# Shaping a nanobody against a Spiribacter HPt domain

The target is an HPt (histidine phosphotransfer) domain-containing protein from Spiribacter.

Target sequence: MNADDFDKEAGLACVEGDEALYEAVLTVFHQQITEEFAELPAALRDGRDAPVARQVHTLKGSAGSVGAKRLEAAASAIDRRLKADQWPLEEALIDELDAALRSAAESLRPMI

Starting nanobody: EVQLVESGGGLVQAGGSLRLSCVASGITSELEVMAWYRQPPGNERDWVATIVLDLTSYADSVKGRFTVSRDNAKNTLYLQMNSLEPEDTATYYCWDFFDNIWGQGTLVTVSS

Modelled complex:
């Protein structure tokens, strides 16, 4: 796991400090970012709607819980824009989300 | 929409046992990060147990007395509670990490 993408101490809080449980959470998180959230950047380029906004909000929370700091920050920046009704989104924000998703997935690959 | 419904609560004498169920329905990905929390009357919600894939972790106050398990075929999370004490009296909630969804709760009352 790449420490530049993940803050292990922050993420361990979600499992009350259990390292083995944390590794299992990361396995599940990897599946979600490579499946459910994989198309989120493309969906954001198509436009804002309620399901996409909910996915961004969920990703922000999930990333924060596991300590995925870069991904959390990327999702948070977009979540803030959507909640403030600031549309269309800057392409750079969507590009950063896409890059953060890919970097997190690569960082977790050796563990699964 | 994802929904969690707890059941199995009730009145039980100290030293007794109960098994709680939490049935998940809707669009759950069968991702397997689930937890039990409880809220004693007039108090804050406390963590009880977490299950991630095949791994479990428990709060010290319930360790050895409570067992969390899951039946993936039924999308159901269980909490087996043995050697119940009056201090276990609370409304018990299940929580789905990925969907960030709470159930409505089931009341457990342990009388002395």
């Amino acid at each position: 796991m790449n420490a530049d993408d993940f803050d292990k101490e922050a993420g361990l809080a979600c499992v009350e400090g259990d390292e083995a449980l944390y590794e299992a959470v990361l396995t599940v998180f990897h599946q979600q970012i490579t499946e459910e959230f994989a198309e989120l950047p493309a969906a954001l380029r198509d436009g804002r709607d309620a399901p996409v906004a909910r996915q961004v909000h969920t990703l922000k929370g999930s990333a924060g819980s596991v300590g995925a700091k870069r991904l959390e920050a990327a999702a948070s920046a977009i979540d803030r824009r959507l909640k403030a009704d600031q549309w269309p989104l800057e392409e750079a924000l969507i590009d950063e989300l896409d890059a953060a998703l890919r970097s997190a997935a690569e960082s977790l690959r050796p563990m699964i | 929409e994802v929904q969690l419904v707890e059941s199995g609560g009730g009145l039980v004498q100290a030293g007794g046992s109960l098994r709680l169920s939490c049935v998940a329905s809707g669009i759950t990905s069968e991702l397997e990060v689930m937890a039990w929390y409880r809220q004693p009357p007039g108090n804050e919600r406390d963590w009880v147990a977490t299950i991630v894939l095949d791994l479990t972790s428990y709060a010290d106050s319930v360790k050895g007395r409570f067992t969390v398990s899951r039946d993936n075929a039924k999308n159901t999370l269980y909490l087996q509670m043995n050697s119940l004490e009056p201090e276990d009296t609370a409304t018990y909630y299940c929580w789905d990490f990925f969907d960030n969804i709470w159930g409505q709760g089931t009341l457990v009352t342990v009388s002395s």

The site is mostly helical. Target L21, A24, V25 and V28 form a hydrophobic strip, with polar residues such as target E16 and Q32 around it. The nanobody covers the strip with V33 from CDR1 and T50, V52, L53 and L55 from CDR2. In CDR3, its F97 meets target S65 and V66, and its F98 meets target Q32. Numbering is sequential along each chain and follows no antibody scheme.

All structures and outcomes here are computed from models of the interface rather than measured. Each step mutates the reference, the best nanobody so far.

## CDR3 position 98 and the other loops

Step 1. What happens when L55->F / F98->W puts larger side chains in both CDR2 and CDR3?

Prediction: The pair is disfavored by the calculation. Binder L55 rests on target L21 and binder F98 on target Q32, but the mutant cannot be placed reliably. Excess bulk is a plausible cause, at either position.

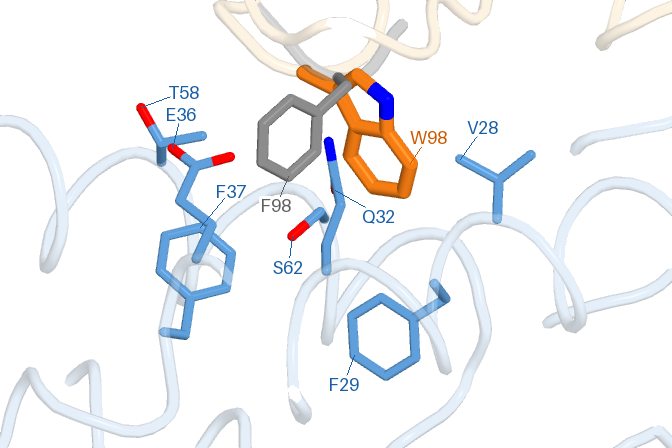
F98->W near target V28, F29 and Q32, with the old side chain gray, the new one orange and target residues blue. Each close-up shows one of several predicted models, with close polar atoms joined by dashes; the description keeps to bonds found in a majority of the models.

Step 2. How much does an extra carbon at each position matter in S29->T / V52->I?

Prediction: The calculation disfavors the change. Binder S29 has no lasting contact, whereas binder V52 nestles against target L21, A24 and V25. Isoleucine may crowd that spot, though no dependable model of the complex emerges to confirm it.

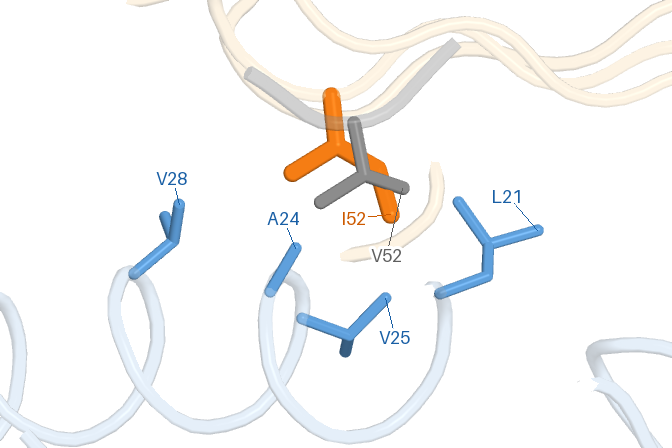
V52->I beside target L21, A24, V25 and V28.

Step 3. What if the isoleucine comes with a proline, in V52->I / F98->P?

Prediction: This too is disfavored, and its placement is uncertain. Proline removes the aromatic ring lying on target Q32 and restricts the CDR3 backbone, but its effect cannot be separated from the isoleucine's.

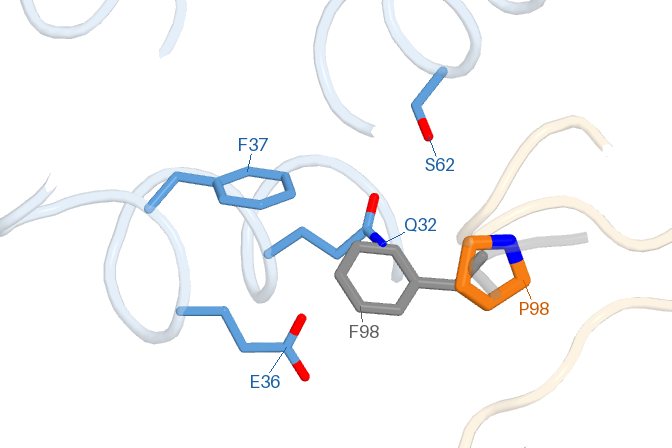
F98->P near target Q32, E36, F37 and S62.

Step 4. What comes of reversing a CDR1 charge and trading the ring for a branched chain, in E30->R / F98->L?

Prediction: The pair is favored by the calculation and becomes the reference. Binder E30 has no steady partner, but arginine there forms a salt bridge with target E36. Where phenylalanine meets polar target Q32, leucine settles against target V28, F29 and S62. Both charge pairing and better hydrophobic fit could contribute.

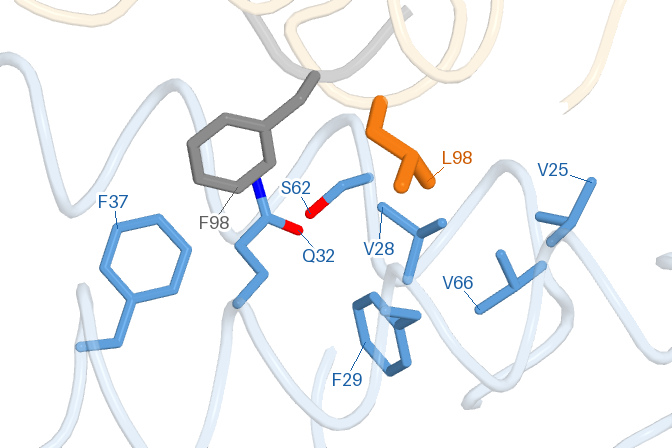
F98->L among target V28, F29, Q32 and S62.

## CDR1 and CDR2 along the hydrophobic strip

Step 5. With E32->L / L53->A, CDR1 gains a leucine and CDR2 gives one up. How does that balance?

Prediction: The exchange is strongly disfavored. Binder E32 and L53 both lean on target V28, and the mutant finds no convincing position. Alanine may be too short to cover that valine, with the new leucine unable to compensate.

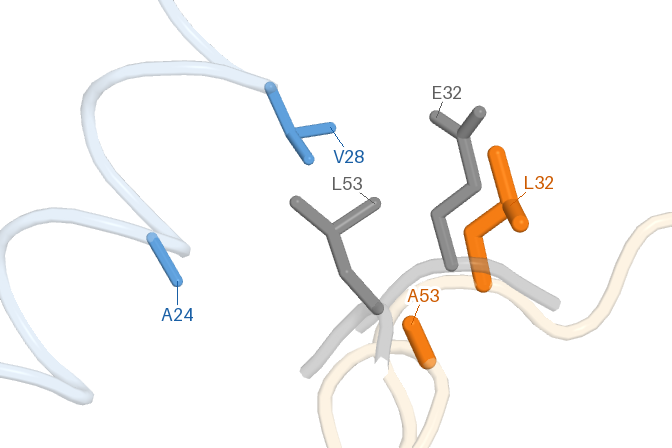
E32->L / L53->A beside target A24 and V28.

Step 6. How does the nanobody fare with T28->P / L55->Y?

Prediction: The calculation disfavors it. Binder T28 only grazes target E36, while binder L55 lies on target L21. Proline could distort CDR1, or tyrosine could fit less well than leucine, but the model is too uncertain to say.

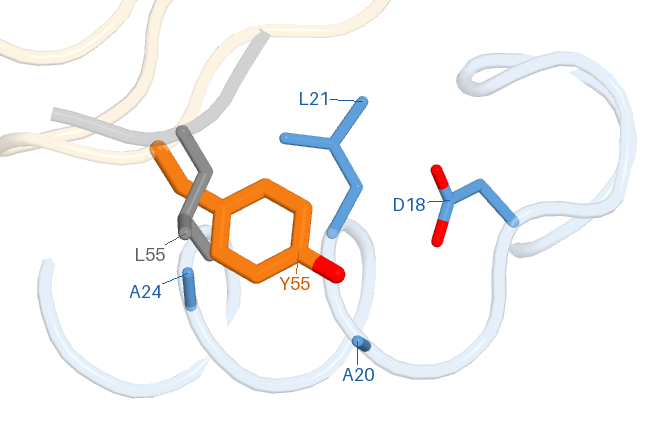
L55->Y near target D18, A20, L21 and A24.

Step 7. Suppose the tyrosine accompanies the removal of a CDR1 charge, in E32->L / L55->Y. What follows?

Prediction: This combination is strongly disfavored. It alters side chains touching target V28 and L21, and no trustworthy arrangement results. The contacts do not explain the size of the loss.

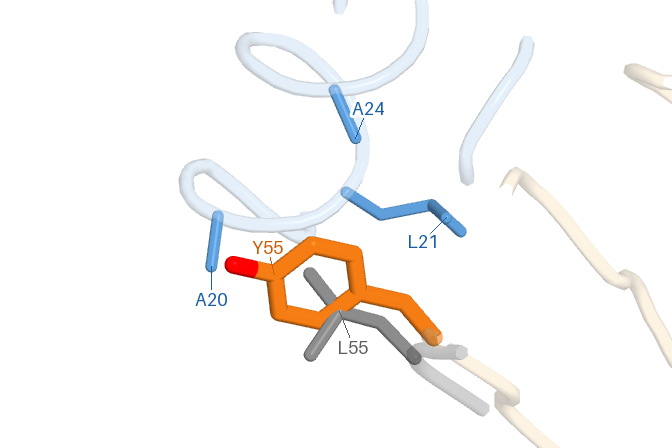
L55->Y beside target A20, L21 and A24.

## The hydrophobic side chains of CDR3

Step 8. What does V52->L / F97->R do, lengthening a CDR2 side chain and adding a charge to CDR3?

Prediction: The calculation disfavors it by a wide margin. In the current reference, binder F97 sits against target C14 and V25, a nonpolar setting that offers little to a charged arginine. Leucine may also crowd target L21, A24 and V25. Both are inferences, since the mutant's position is unresolved.

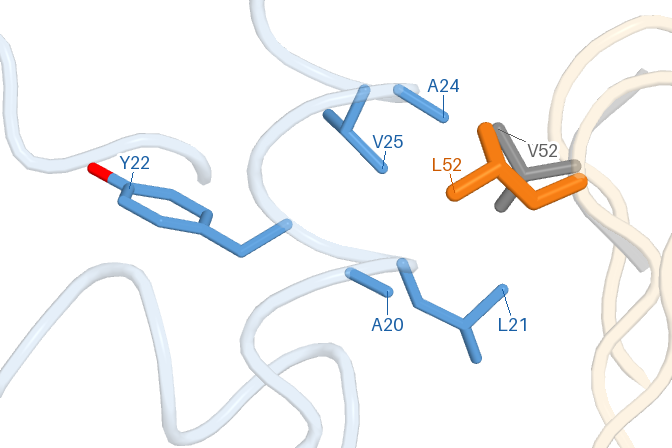
V52->L, laid onto the earlier design's pose, near target L21, A24 and V25.

Step 9. Does the answer change with L55->Y / F97->R, which leaves binder V52 alone?

Prediction: Again the mutant is strongly disfavored, with no reliable placement. The shared arginine suggests that a charge suits the surface around target C14 and V25 poorly, although neither step tests it alone.

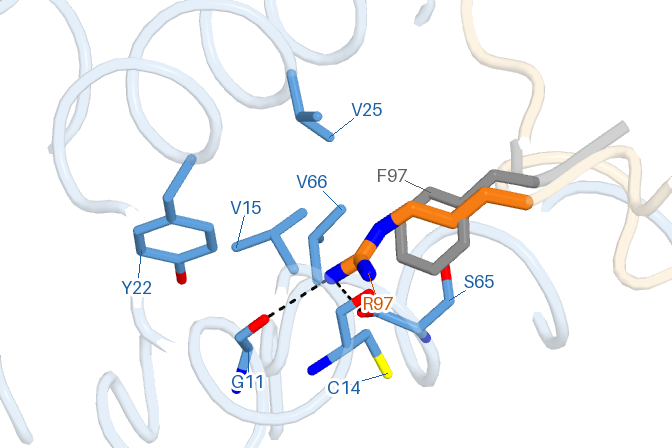
F97->R among target C14, V15, V25, S65 and V66.

Step 10. What if one side chain grows while another shrinks, in L55->Y / L98->A?

Prediction: The pair is heavily disfavored. Alanine probably cannot fill the space that binder L98 occupies against target V28, F29 and S62. The new contacts are unknown, and the tyrosine may share responsibility.

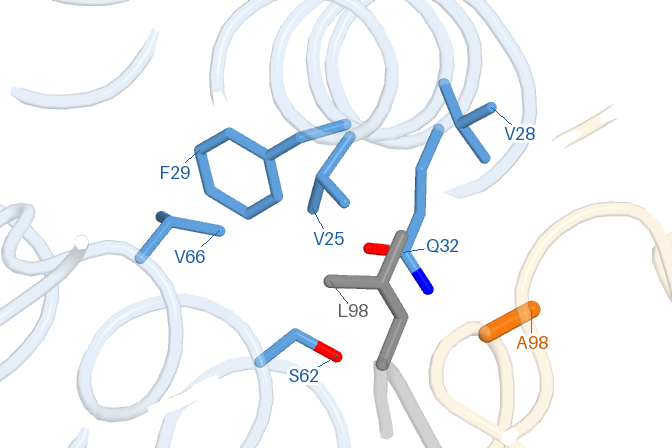
L98->A near target V28, F29, Q32 and S62.

## The CDR2 surface and its surroundings

Step 11. What is the effect of trimming two side chains, with T28->S / L53->A?

Prediction: The calculation disfavors the trimming. Serine loses the faint contact with target E36, alanine no longer reaches target V28, and the nanobody shifts. Binder F97 picks up target S62 and V66, but binder V33 leaves target V25, and binder L98 leaves target F29 and S62. Binder D60 also approaches the like-charged target E16. The leucine at binder position 53 may therefore help set the orientation.

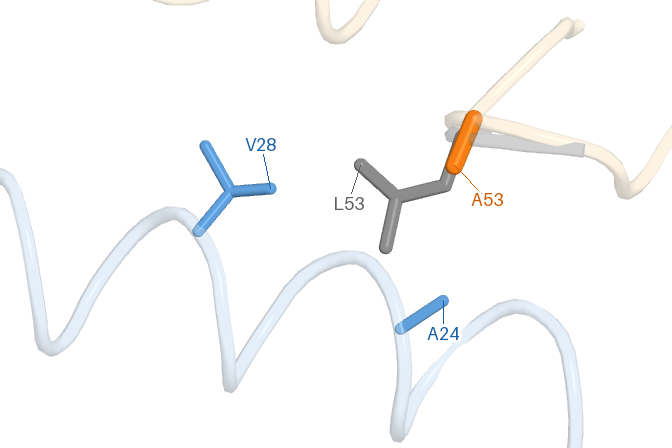
L53->A beside target A24 and V28.

Step 12. How does CDR2 respond to L53->P / S57->L?

Prediction: These mutations are disfavored. Proline replaces the leucine on target V28, and a bulkier side chain replaces a serine that just brushes target D18 and L21. Lost packing, backbone strain and crowding are all possible, as no clear binding geometry emerges.

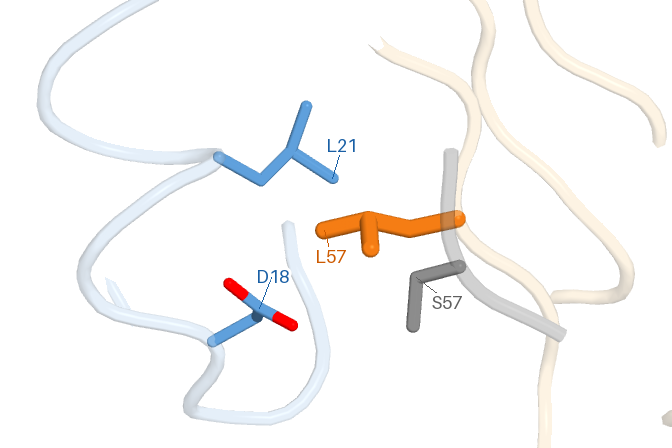
S57->L near target D18 and L21.

Step 13. What about V52->L / L98->F, which brings back the original CDR3 ring?

Prediction: The calculation strongly disfavors it and cannot seat the mutant with confidence. Both mutations enlarge side chains already in contact, one around target A24 and the other around target F29, so overfilling is a reasonable reading.

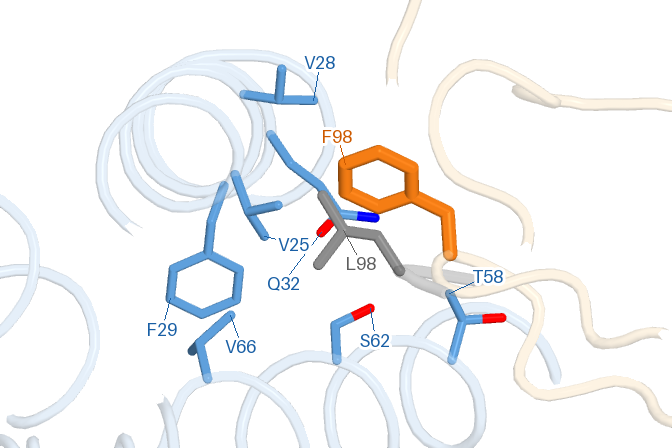
L98->F among target V28, F29, Q32 and S62.

Step 14. Where does V33->Y / D99->H lead, with new rings in CDR1 and CDR3?

Prediction: It is strongly disfavored. Binder V33 presses on target V25 and V28, while binder D99 only skims target Q32 and T58. Tyrosine may be too large for the valine's place, but without a credible complex the histidine cannot be excluded as a cause.

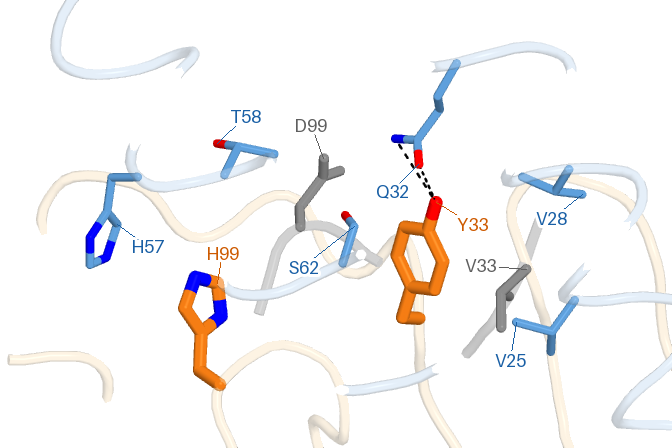
V33->Y / D99->H near target V25, V28, Q32 and T58.

Step 15. What happens when two CDR2 residues get smaller, in V52->A / S57->G?

Prediction: The pair is strongly favored by the calculation and is carried into a new reference. Alanine keeps the contact with target A24 and gives up target L21 and V25. Glycine, like serine, hardly reaches target D18 and L21. The gains lie elsewhere: framework W47 of the binder adds target V15 and L21, and binder L55 adds target A20, although binder L98 loses target F29 and S62. Less bulk may let neighboring side chains settle closer, but neither mutation can take the credit alone.

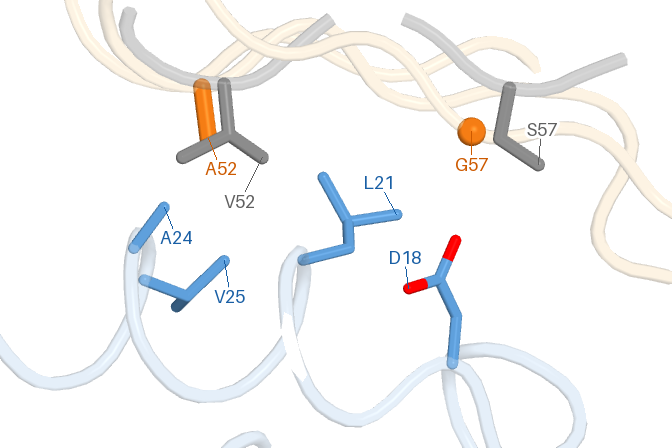
V52->A / S57->G beside target D18, L21, A24 and V25.

Step 16. How does E32->L / L55->Y, the pair from step 7, behave on this reference?

Prediction: The calculation is about indifferent, so the reference stays. Leucine touches target V28 as glutamate does, and tyrosine keeps target A20 while exchanging target L21 for A24. The earlier penalty thus depends on the background, perhaps because the slimmer CDR2 leaves room for the ring.

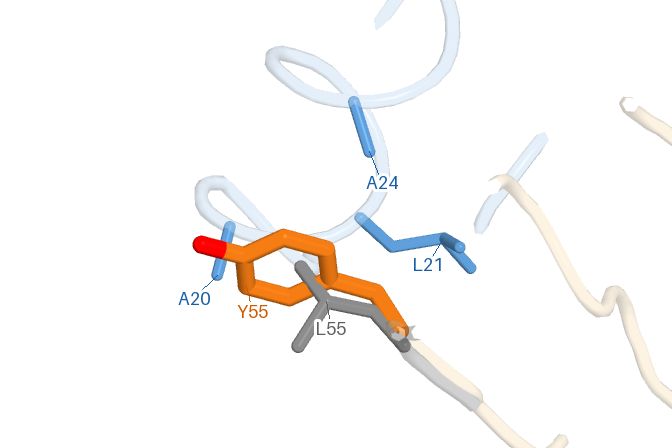
L55->Y alongside target A20, L21 and A24.

## The whole interface

The best design comes from step 15 and carries E30->R / V52->A / S57->G / F98->L. It is strongly favored over the start, and its interface is predicted with confidence.

Final sequence: EVQLVESGGGLVQAGGSLRLSCVASGITSRLEVMAWYRQPPGNERDWVATIALDLTGYADSVKGRFTVSRDNAKNTLYLQMNSLEPEDTATYYCWDFLDNIWGQGTLVTVSS

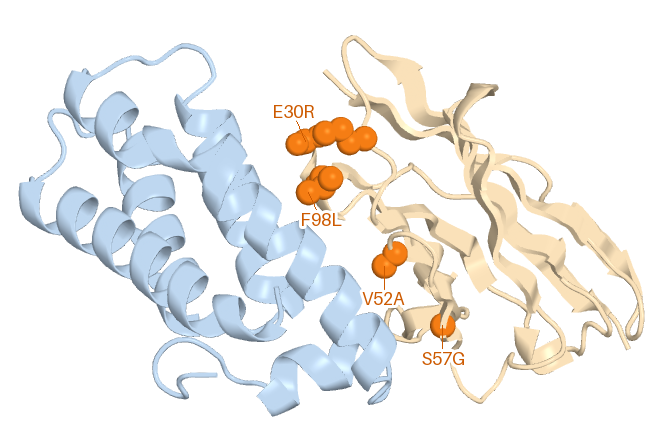
The final complex, with the target pale blue, the binder pale orange and side chains that differ from the start as orange spheres.

The predictions favor close, largely nonpolar coverage of the target's strip. Binder W47, T50 and L55 cover target L21, while binder E32, V33 and L53 gather around target V28. In CDR3, aromatic F97 lies against target V25, V28, F29, S62 and V66, and medium-sized L98 touches target V28 and Q32, with a backbone hydrogen bond to the latter. Binder W95, D99, N100 and I101 extend the interface over target R54, T58 and S65.

Because the mutations come in pairs, preferences at single binder positions remain inferences. The calculations lean toward a positive charge at 30 facing target E36, small residues at 52 and 57, and leucine at 53 and 98. They argue against extra bulk at 33 or 52, arginine at 97, alanine or proline at 53 or 98, and an aromatic ring at 98.